# Mutating a minibinder against an archaeal DUF2100 protein

The surface this binder covers is a largely hydrophobic stretch of helices, with some adjoining loop residues, on a DUF2100 domain-containing protein from Archaea. The binder has 77 residues and lays two helices against it.

Target sequence: MPFSLSSDDVRKISSAINALLTVWSIIRASAPRLVLRGREEEEFVEKLLLAQRSLSDLLSIIGFSLRKNELNNVLSGLNPSETLLLVVSPSFMRRLVGAGVPRERVIAIGGPLSAEDAKELSPRLPEEAVRGVEARLQSFWRELERKVRGIRTVLLILEKSGRVDELIAKRASVISEKFGVNVKIAYLSNLEDPCVDALSRFFKGE

Starting binder: SSFLKILLSFVRQMKKILRIYMSQLYKKILKAAASSSSSDDDDDEKEIKELIAKMKTFAKNYKKLDKLEFDIEKFMS

Structure prediction before any mutation:
């Protein structure tokens, strides 16, 4: 189920509609000139800003609910004790751990899964930077080998439209082939707090 | 004239948003109503009642916006 609105959210919808009805009343009262001045103009702007704020909140709820529902669908088929999260950004990993995801259940890749892919993103990549990529990958593969023990499913969290994310997705089968695990990909529009909360609850048994 | 166009744009956007919400609520109500495999589902009946109440509220609000859109368009003609 993609949307769940609280009673407060329902009241925000009604409040926005009442603001639009008020604006309509103001415009009609200005007829036939259809010119707003002084207090009338101030009320028009005030009520439109109220409606705009409510509209923005509802659009955020729609995007939040869509992202949360997609992730929840993927998670509902998974066993927390046998699932390892694989994310791209170290900062996102730190947010997950800070929200309660066990450190042993999450790994950040930090970039493309091969030096070849890193060169595809940056064709003029200096030799020093290539060695940095290789060092990151060595550390990543060692950490993954350790953390994948007892894991049935690796859940790869990617952002839609990310170029690094696309390159990682293309090589996801390498992980499944190397460790004999099932790799599932969850594509998210952004990695905001609702996604963090859903992942944290998954490992807490909620 | 520009005031009317701005207002009409807001009304149309809100109608679109409510249509999305109503479509999703309708699907959830149908799914909940079709789920009859479980006994002792007082929580399911309560959930369905809440979903229907929300749907009725959205439908009422959509009707208000529809009328408002019509009135604005008629006024502009």
């Amino acid at each position: 189920m993609p949307f769940s609105l609280s009673s407060d959210d329902v009241r925000k919808i009604s409040s926005a509609i009442n603001a639009l009805l008020t604006v309509w009343s103001i415009i009609r009262a200005s007829a036939p000139r259809l010119v707003l001045r002084g207090r009338e103009e101030e009320e028009f702007v005030e009520k439109l800003l109220l409606a705009q704020r409510s509209l923005s909140d509802l659009l955020s709820i729609i995007g939040f609910s869509l992202r949360k529902n997609e992730l929840n669908n993927v998670l509902s088929g998974l066993n927390p004790s046998e699932t390892l999260l694989l994310v791209v950004s170290p900062s996102f990993m730190r947010r997950l751990v800070g929200a309660g995801v066990p450190r042993e259940r999450v790994i950040a890749i930090g970039g493309p899964l091969s030096a070849e892919d890193a060169k595809e993103l940056s064709p003029r990549l200096p030799e020093e930077a290539v060695r940095g990529v290789e060092a990151r990958l060595q550390s990543f593969w060692r950490e993954l080998e350790r953390k994948v023990r007892g894991i049935r499913t690796v859940l790869l969290i990617l952002e839609k439209s990310g170029r690094v994310d696309e390159l990682i997705a293309k090589r996801a089968s390498v992980i499944s082939e190397k460790f004999g695990v099932n790799v599932k990909i969850a594509y998210l529009s952004n990695l905001e707090d609702p996604c963090v909360d859903a992942l944290s609850r998954f490992f807490k048994g909620e | 004239s520009s005031f009317l166009k701005i207002l009409l744009s807001f009304v149309r956007q809100m109608k679109k948003i409510l249509r999305i919400y109503m479509s999703q609520l309708y699907k959830k109500i149908l799914k909940a109503a079709a789920s009859s495999s479980s006994s002792d589902d007082d929580d399911d009946e309560k959930e369905i009642k809440e979903l229907i109440a929300k749907m009725k509220t959205f439908a009422k609000n959509y009707k208000k916006l529809d009328k408002l859109e019509f009135d604005i368009e008629k006024f502009m003609s």

All structures and effects on binding here are computed by structure prediction, and none is measured. Each mutant carries a single binder mutation and is compared with its parent, meaning the best design up to that point.

## Y21L

Tyr21, on the binder's first helix, sits against target Phe3, Leu5 and Ile62 and hydrogen-bonds to the backbone of target Leu58. According to the prediction, the Y21L mutant binds better than the starting design, so it becomes the parent.

Leucine gives up the hydrogen bond but keeps the nonpolar contacts, and binder Lys54 picks up target Val10. A smaller aliphatic side chain may fit this greasy spot more comfortably, with no hydroxyl to strip of water.

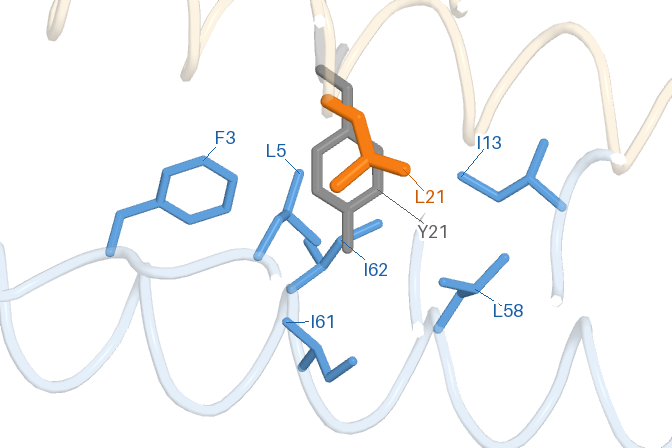
Y21L, with the old side chain in gray, the new one in orange, and target residues including Phe3, Leu5, Leu58 and Ile62 in blue. In every panel, a dashed line is a polar contact in that particular model; some don't hold up in repeat predictions, and the text doesn't count them.

## I72E

Ile72, on the binder's second helix, rests against target Trp24. With glutamate there, the binder is predicted to underperform the parent by a wide margin, and Ile72 stays.

The mutant cannot be placed reliably on the target, so there are no new contacts to read. The likely problem is burying a carboxylate against an indole ring, where little compensates for its lost hydration.

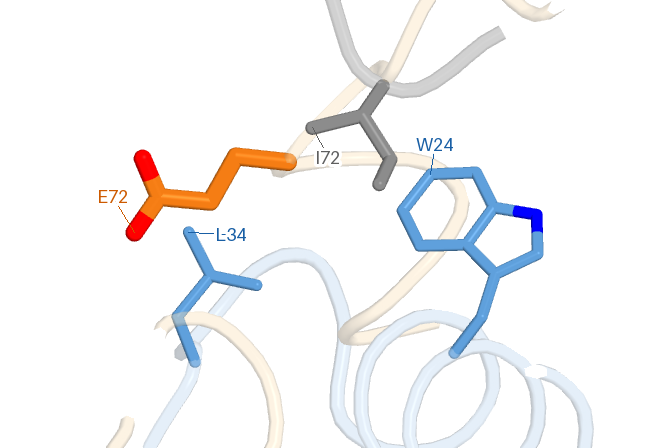
I72E overlaid on the parent's pose, beside target Trp24 and Leu34.

## L4V

Binder Leu4 touches target Trp24 and Ile27. Modelled engagement of the target persists unchanged in the L4V mutant, and the parent keeps leucine.

The shorter valine loses Trp24 and only grazes Ile27. Since that has no evident cost, these particular contacts probably contribute little.

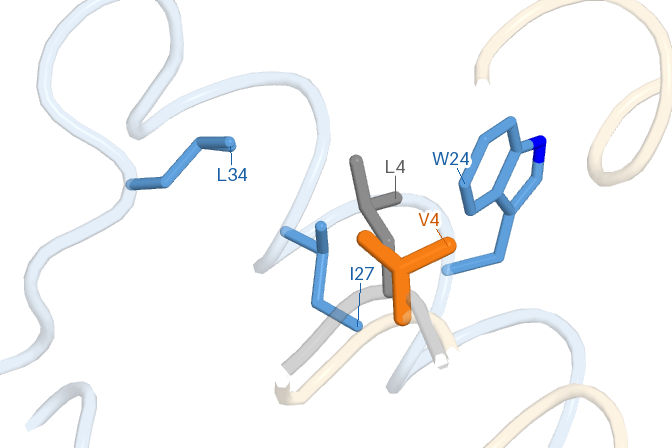
L4V near target Trp24, Ile27 and Leu34.

## I20T

Binder Ile20 leans on target Ile62. Under I20T, predicted affinity holds steady, and the mutation is not carried forward.

Threonine still reaches Ile62. It is beta-branched like isoleucine and retains a methyl group, which may be all this contact needs.

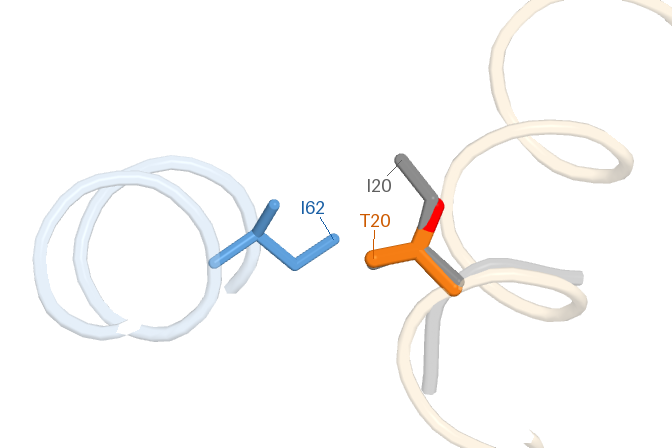
I20T next to target Ile62.

## F3M

The binder's own Phe3, near the start of its first helix, meets target Ile27, Leu36 and Phe44. With F3M in place, computed binding is stronger than for the parent, so this mutation joins Y21L.

Methionine keeps those partners and adds target Leu34, while binder Lys54 slips off target Val10. A flexible, unbranched chain plausibly follows this junction of helices and loop better than a rigid ring does.

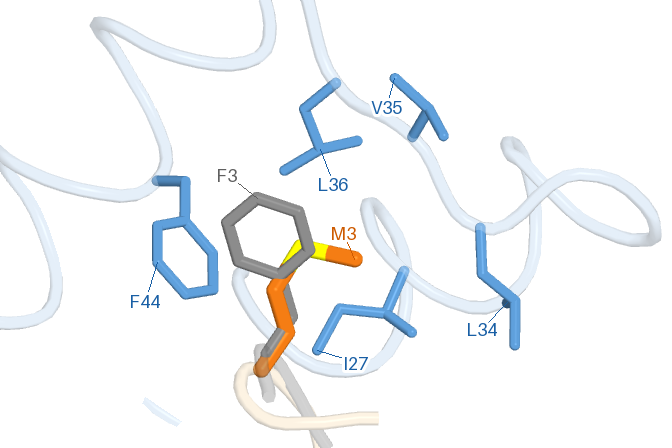
F3M among target Ile27, Leu34, Val35, Leu36 and Phe44.

## M14R

Binder Met14 lies midway along the first helix, against target Leu55 and Leu58. The M14R mutant is expected to bind less tightly than the parent and is dropped.

Arginine contacts target Ala51 and Leu55 and hydrogen-bonds to the Ala51 backbone. The second helix gains contacts too, including a hydrogen bond from binder Lys64 to target Asn18. However, binder Phe10, Ile17 and Leu18 lose target Leu55, Leu59 and Ile13, respectively. Putting a charge among leucines and loosening the nearby packing probably costs more than the hydrogen bonds return.

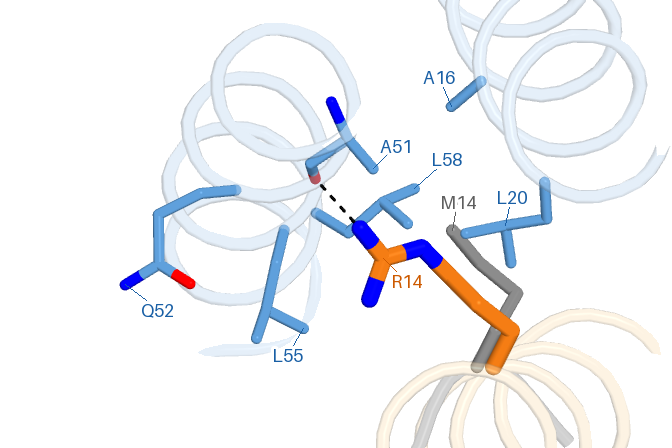
M14R with target residues including Ala51, Leu55 and Leu58.

## L18K

Binder Leu18 contacts target Ile13. The prediction has the L18K mutant binding far worse than the parent, so leucine stays.

Lysine only brushes Ile13, although binder Met14 gains target Ala16. That small shift in contacts hardly explains so large a drop. One possibility is that the charge ends up partly buried, disturbing the interface or the binder's own helix packing.

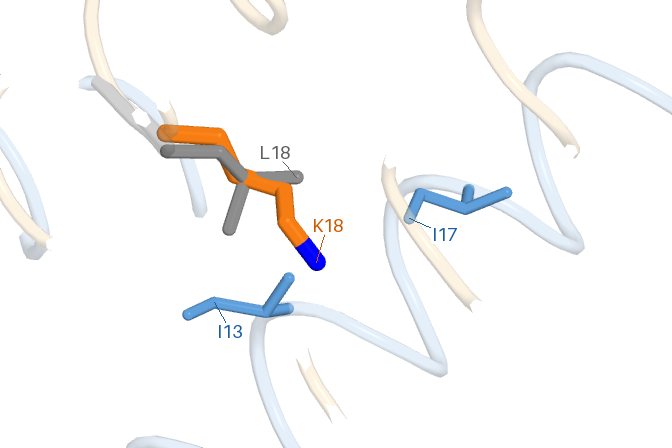
L18K beside target Ile13 and Ile17.

## L68A

Binder Leu68, on the second helix, nestles against target Leu20, Leu21 and Trp24. Cut back to alanine, the binder falls far short of the parent in predicted binding, and the mutation is discarded.

No trustworthy bound arrangement emerges for this mutant. A lone methyl group presumably leaves a gap where leucine bridges these hydrophobic side chains.

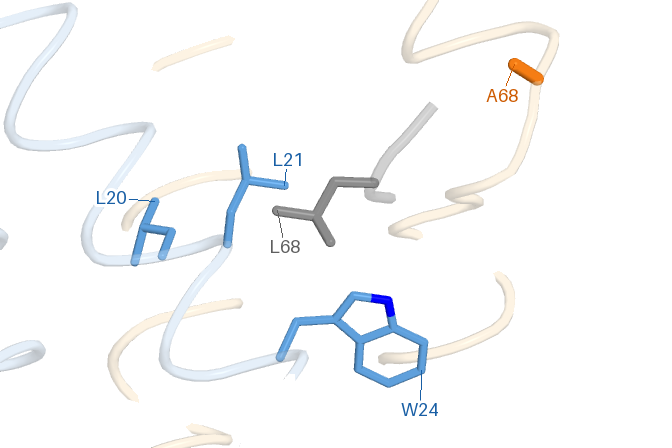
L68A overlaid on the parent's pose, with target Leu20, Leu21 and Trp24.

## K54R

Binder Lys54 hydrogen-bonds to the backbone of target Leu5. Predicted engagement is essentially unchanged by K54R, and the parent retains lysine.

Arginine makes the same backbone bond and also lies against target Val10. Both residues are long, positively charged donors, which likely makes them interchangeable here.

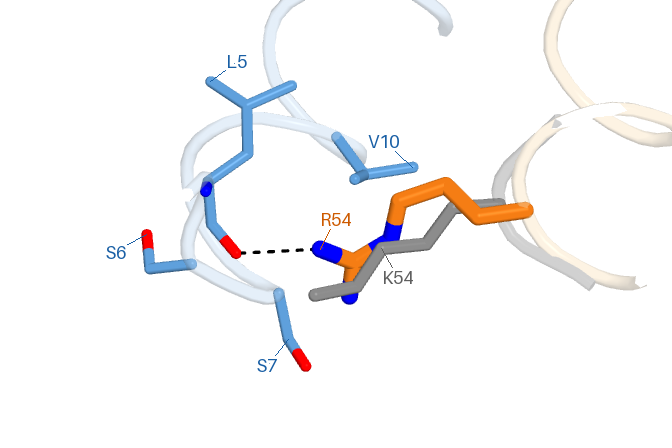
K54R near target Leu5, Ser6, Ser7 and Val10.

## L18F

Binder Leu18, the neighbor of target Ile13, now becomes phenylalanine. Under L18F, computed affinity goes down, and the parent is kept.

The ring reaches both Ile13 and Ile17 of the target. Elsewhere, binder Leu25 gains target Leu5, while binder Phe58 loses target Val10. Taken with L18K, this suggests that position 18 cares about size and shape as well as hydrophobicity, with the ring perhaps crowding its neighbors.

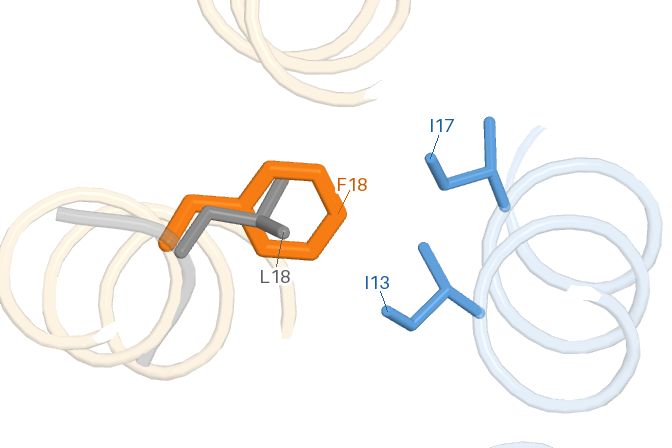
L18F beside target Ile13 and Ile17.

## L25M

Binder Leu25 touches Phe3 in the target's N-terminal loop. With L25M in place, modelled binding is about the same as for the parent, which stays as it is.

Methionine maintains that contact, and binder Lys28 picks up target Met1. A chain terminus is often mobile, so it may accommodate either side chain without favoring one.

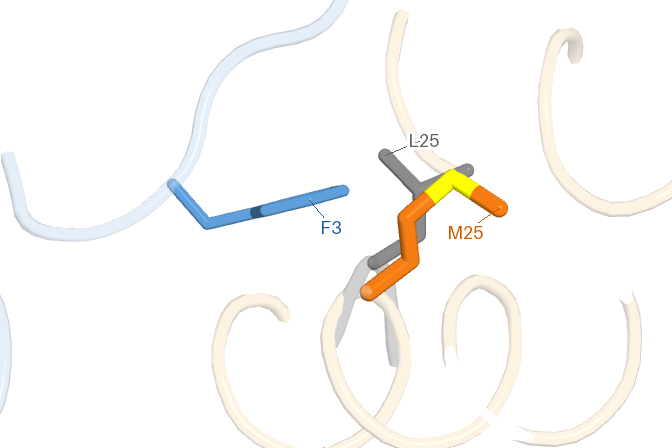
L25M next to target Phe3.

## Q24N

Binder Gln24 also lies against target Phe3. The Q24N mutant is expected to bind as well as the parent and is not adopted.

Asparagine is a methylene shorter but still meets Phe3, so the exact reach of the amide seems unimportant.

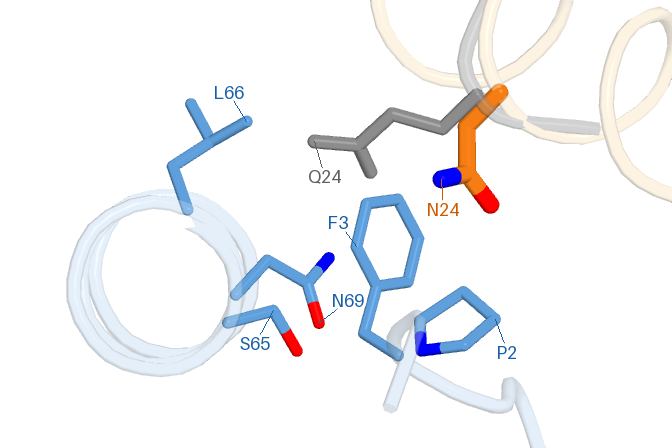
Q24N with target residues including Phe3, Ser65 and Leu66.

## I17L

Binder Ile17 fits against target Leu58, Leu59 and Ile62. According to the prediction, the I17L mutant binds no differently from the parent, and isoleucine remains.

Leucine holds on to Leu58 and Ile62 and trades Leu59 for target Leu55. The isomers apparently cover this nonpolar strip equally well.

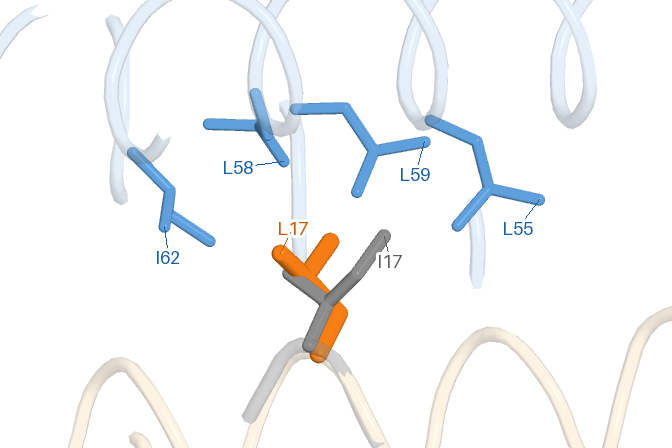
I17L against target Leu55, Leu58, Leu59 and Ile62.

## K54M

This mutation removes the amine through which binder Lys54 bonds to the backbone of target Leu5. In the computed comparison, the binder performs like the parent, so Lys54 stays.

Methionine makes nonpolar contact with target Leu5 and Val10 instead. Either the hydrogen bond is worth little or the new packing makes up for it. In both cases, a positive charge looks optional here.

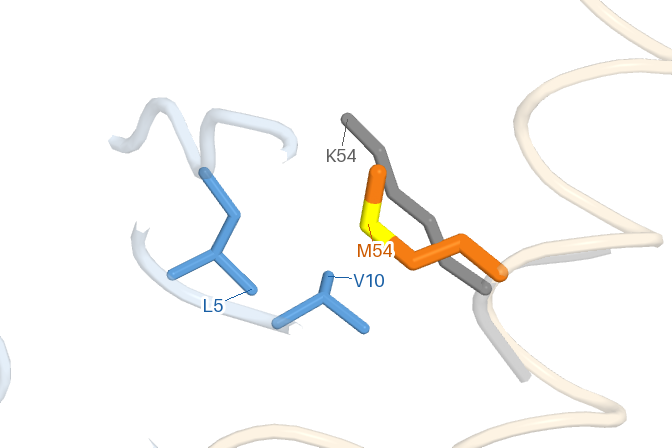
K54M near target Leu5 and Val10.

## L21I

Binder Leu21, inherited from Y21L, contacts target Phe3, Leu5 and Ile62. Modelled engagement persists at the parent's level with L21I, and leucine is retained.

Isoleucine keeps only Ile62. This hints that the earlier gain owes more to replacing tyrosine with a compact aliphatic residue than to touching the target's N-terminal loop.

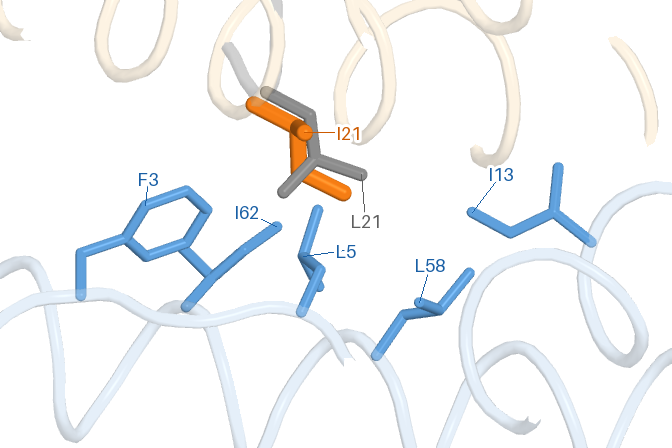
L21I with target residues including Phe3, Leu5 and Ile62.

## M14Y

Binder Met14, which rests on target Leu55 and Leu58, now becomes tyrosine. Under M14Y, predicted affinity goes up, and the mutation is carried forward with Y21L and F3M.

Tyrosine leaves Leu58 and spans target Ala16, Leu20, Ala51 and Leu55, hydrogen-bonding to the backbone at Ala51 and Leu55. Binder Lys54 regains target Val10, and binder Leu18 loses target Ile13. The small alanines probably leave room for a ring. Arginine also bonds to Ala51, so tyrosine's advantage likely lies in filling that space and satisfying its hydroxyl without burying a charge.

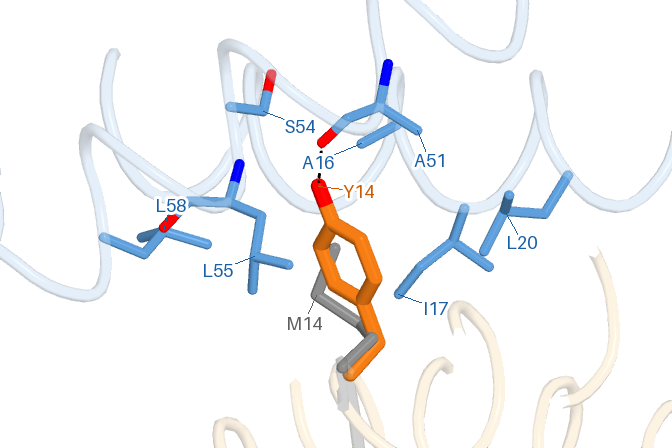
M14Y among target residues including Ala16, Leu20, Ala51 and Leu55.

## Q24F

Binder Gln24, still against target Phe3, is swapped for an aromatic residue. With Q24F in place, predicted binding is about the same as for the parent, and glutamine stays.

Phenylalanine keeps Phe3 and adds target Ile62, Ser65 and Leu66, but the broader contact brings no evident benefit. Together with Q24N, this suggests a tolerant position at the rim of the interface.

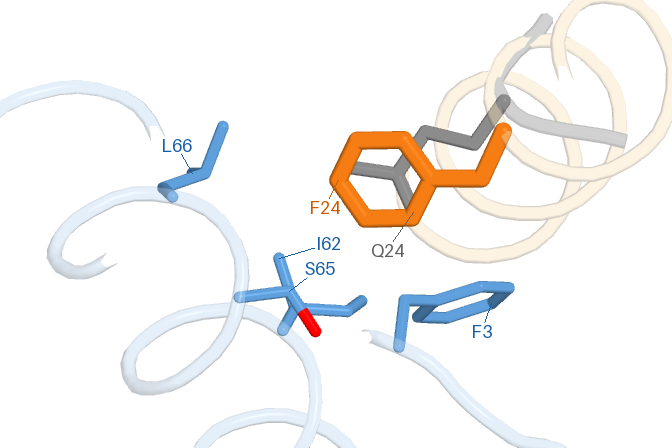
Q24F near target Phe3, Ile62, Ser65 and Leu66.

## L7M

Binder Leu7 sits among target Leu20, Val23, Trp24 and Ile27. The L7M mutant is expected to bind less tightly than the parent and is set aside.

Methionine touches the same residues, so the contacts alone do not explain the loss. Branched leucine may fill the site more snugly, and it has less flexibility to give up on binding.

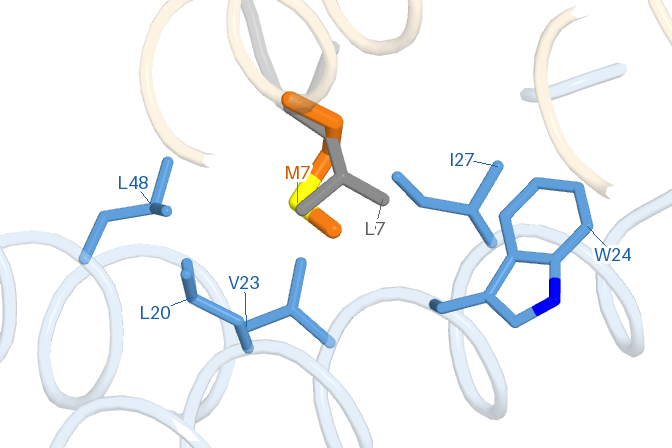
L7M with target Leu20, Val23, Trp24, Ile27 and Leu48.

## F3M, M14Y and Y21L together

The best design overall carries these three mutations. It is predicted to bind far better than the starting design, and its interface is modelled with confidence.

Final binder: SSMLKILLSFVRQYKKILRILMSQLYKKILKAAASSSSSDDDDDEKEIKELIAKMKTFAKNYKKLDKLEFDIEKFMS

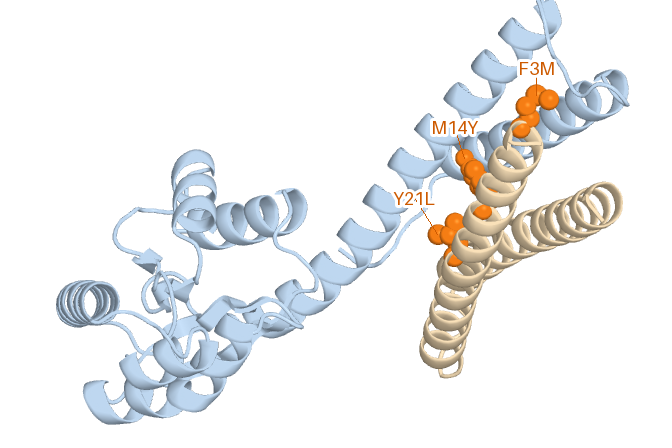
The final complex, with the target in pale blue, the binder in pale orange, and the side chains from F3M, M14Y and Y21L as orange spheres.

## What this target wants from a binder

The predictions favor an uncharged, closely fitted hydrophobic face. On the binder's first helix, that means flexible methionine at position 3 beside target Leu34 and Leu36, leucine at 7 and 18, and a compact aliphatic residue at 21. Position 14 does best with tyrosine, which reaches between target Ala16 and Ala51 and bonds to the backbone.

On the second helix, the predictions favor keeping large aliphatic side chains at 68 and 72, against target Trp24. Binder Phe10, Phe58 and Phe75 also line the interface, although no mutant tests them. Binder positions 4, 17, 20, 24, 25 and 54 tolerate the substitutions tried without gaining from them.

The changes to avoid, going by the predictions, are arginine at 14, lysine at 18 and glutamate at 72, all of which put charge on a nonpolar surface, along with truncation at 68. Even hydrophobic swaps can weaken predicted binding, as phenylalanine at 18 and methionine at 7 do, so match each side chain to the shape of its site as well as to its polarity.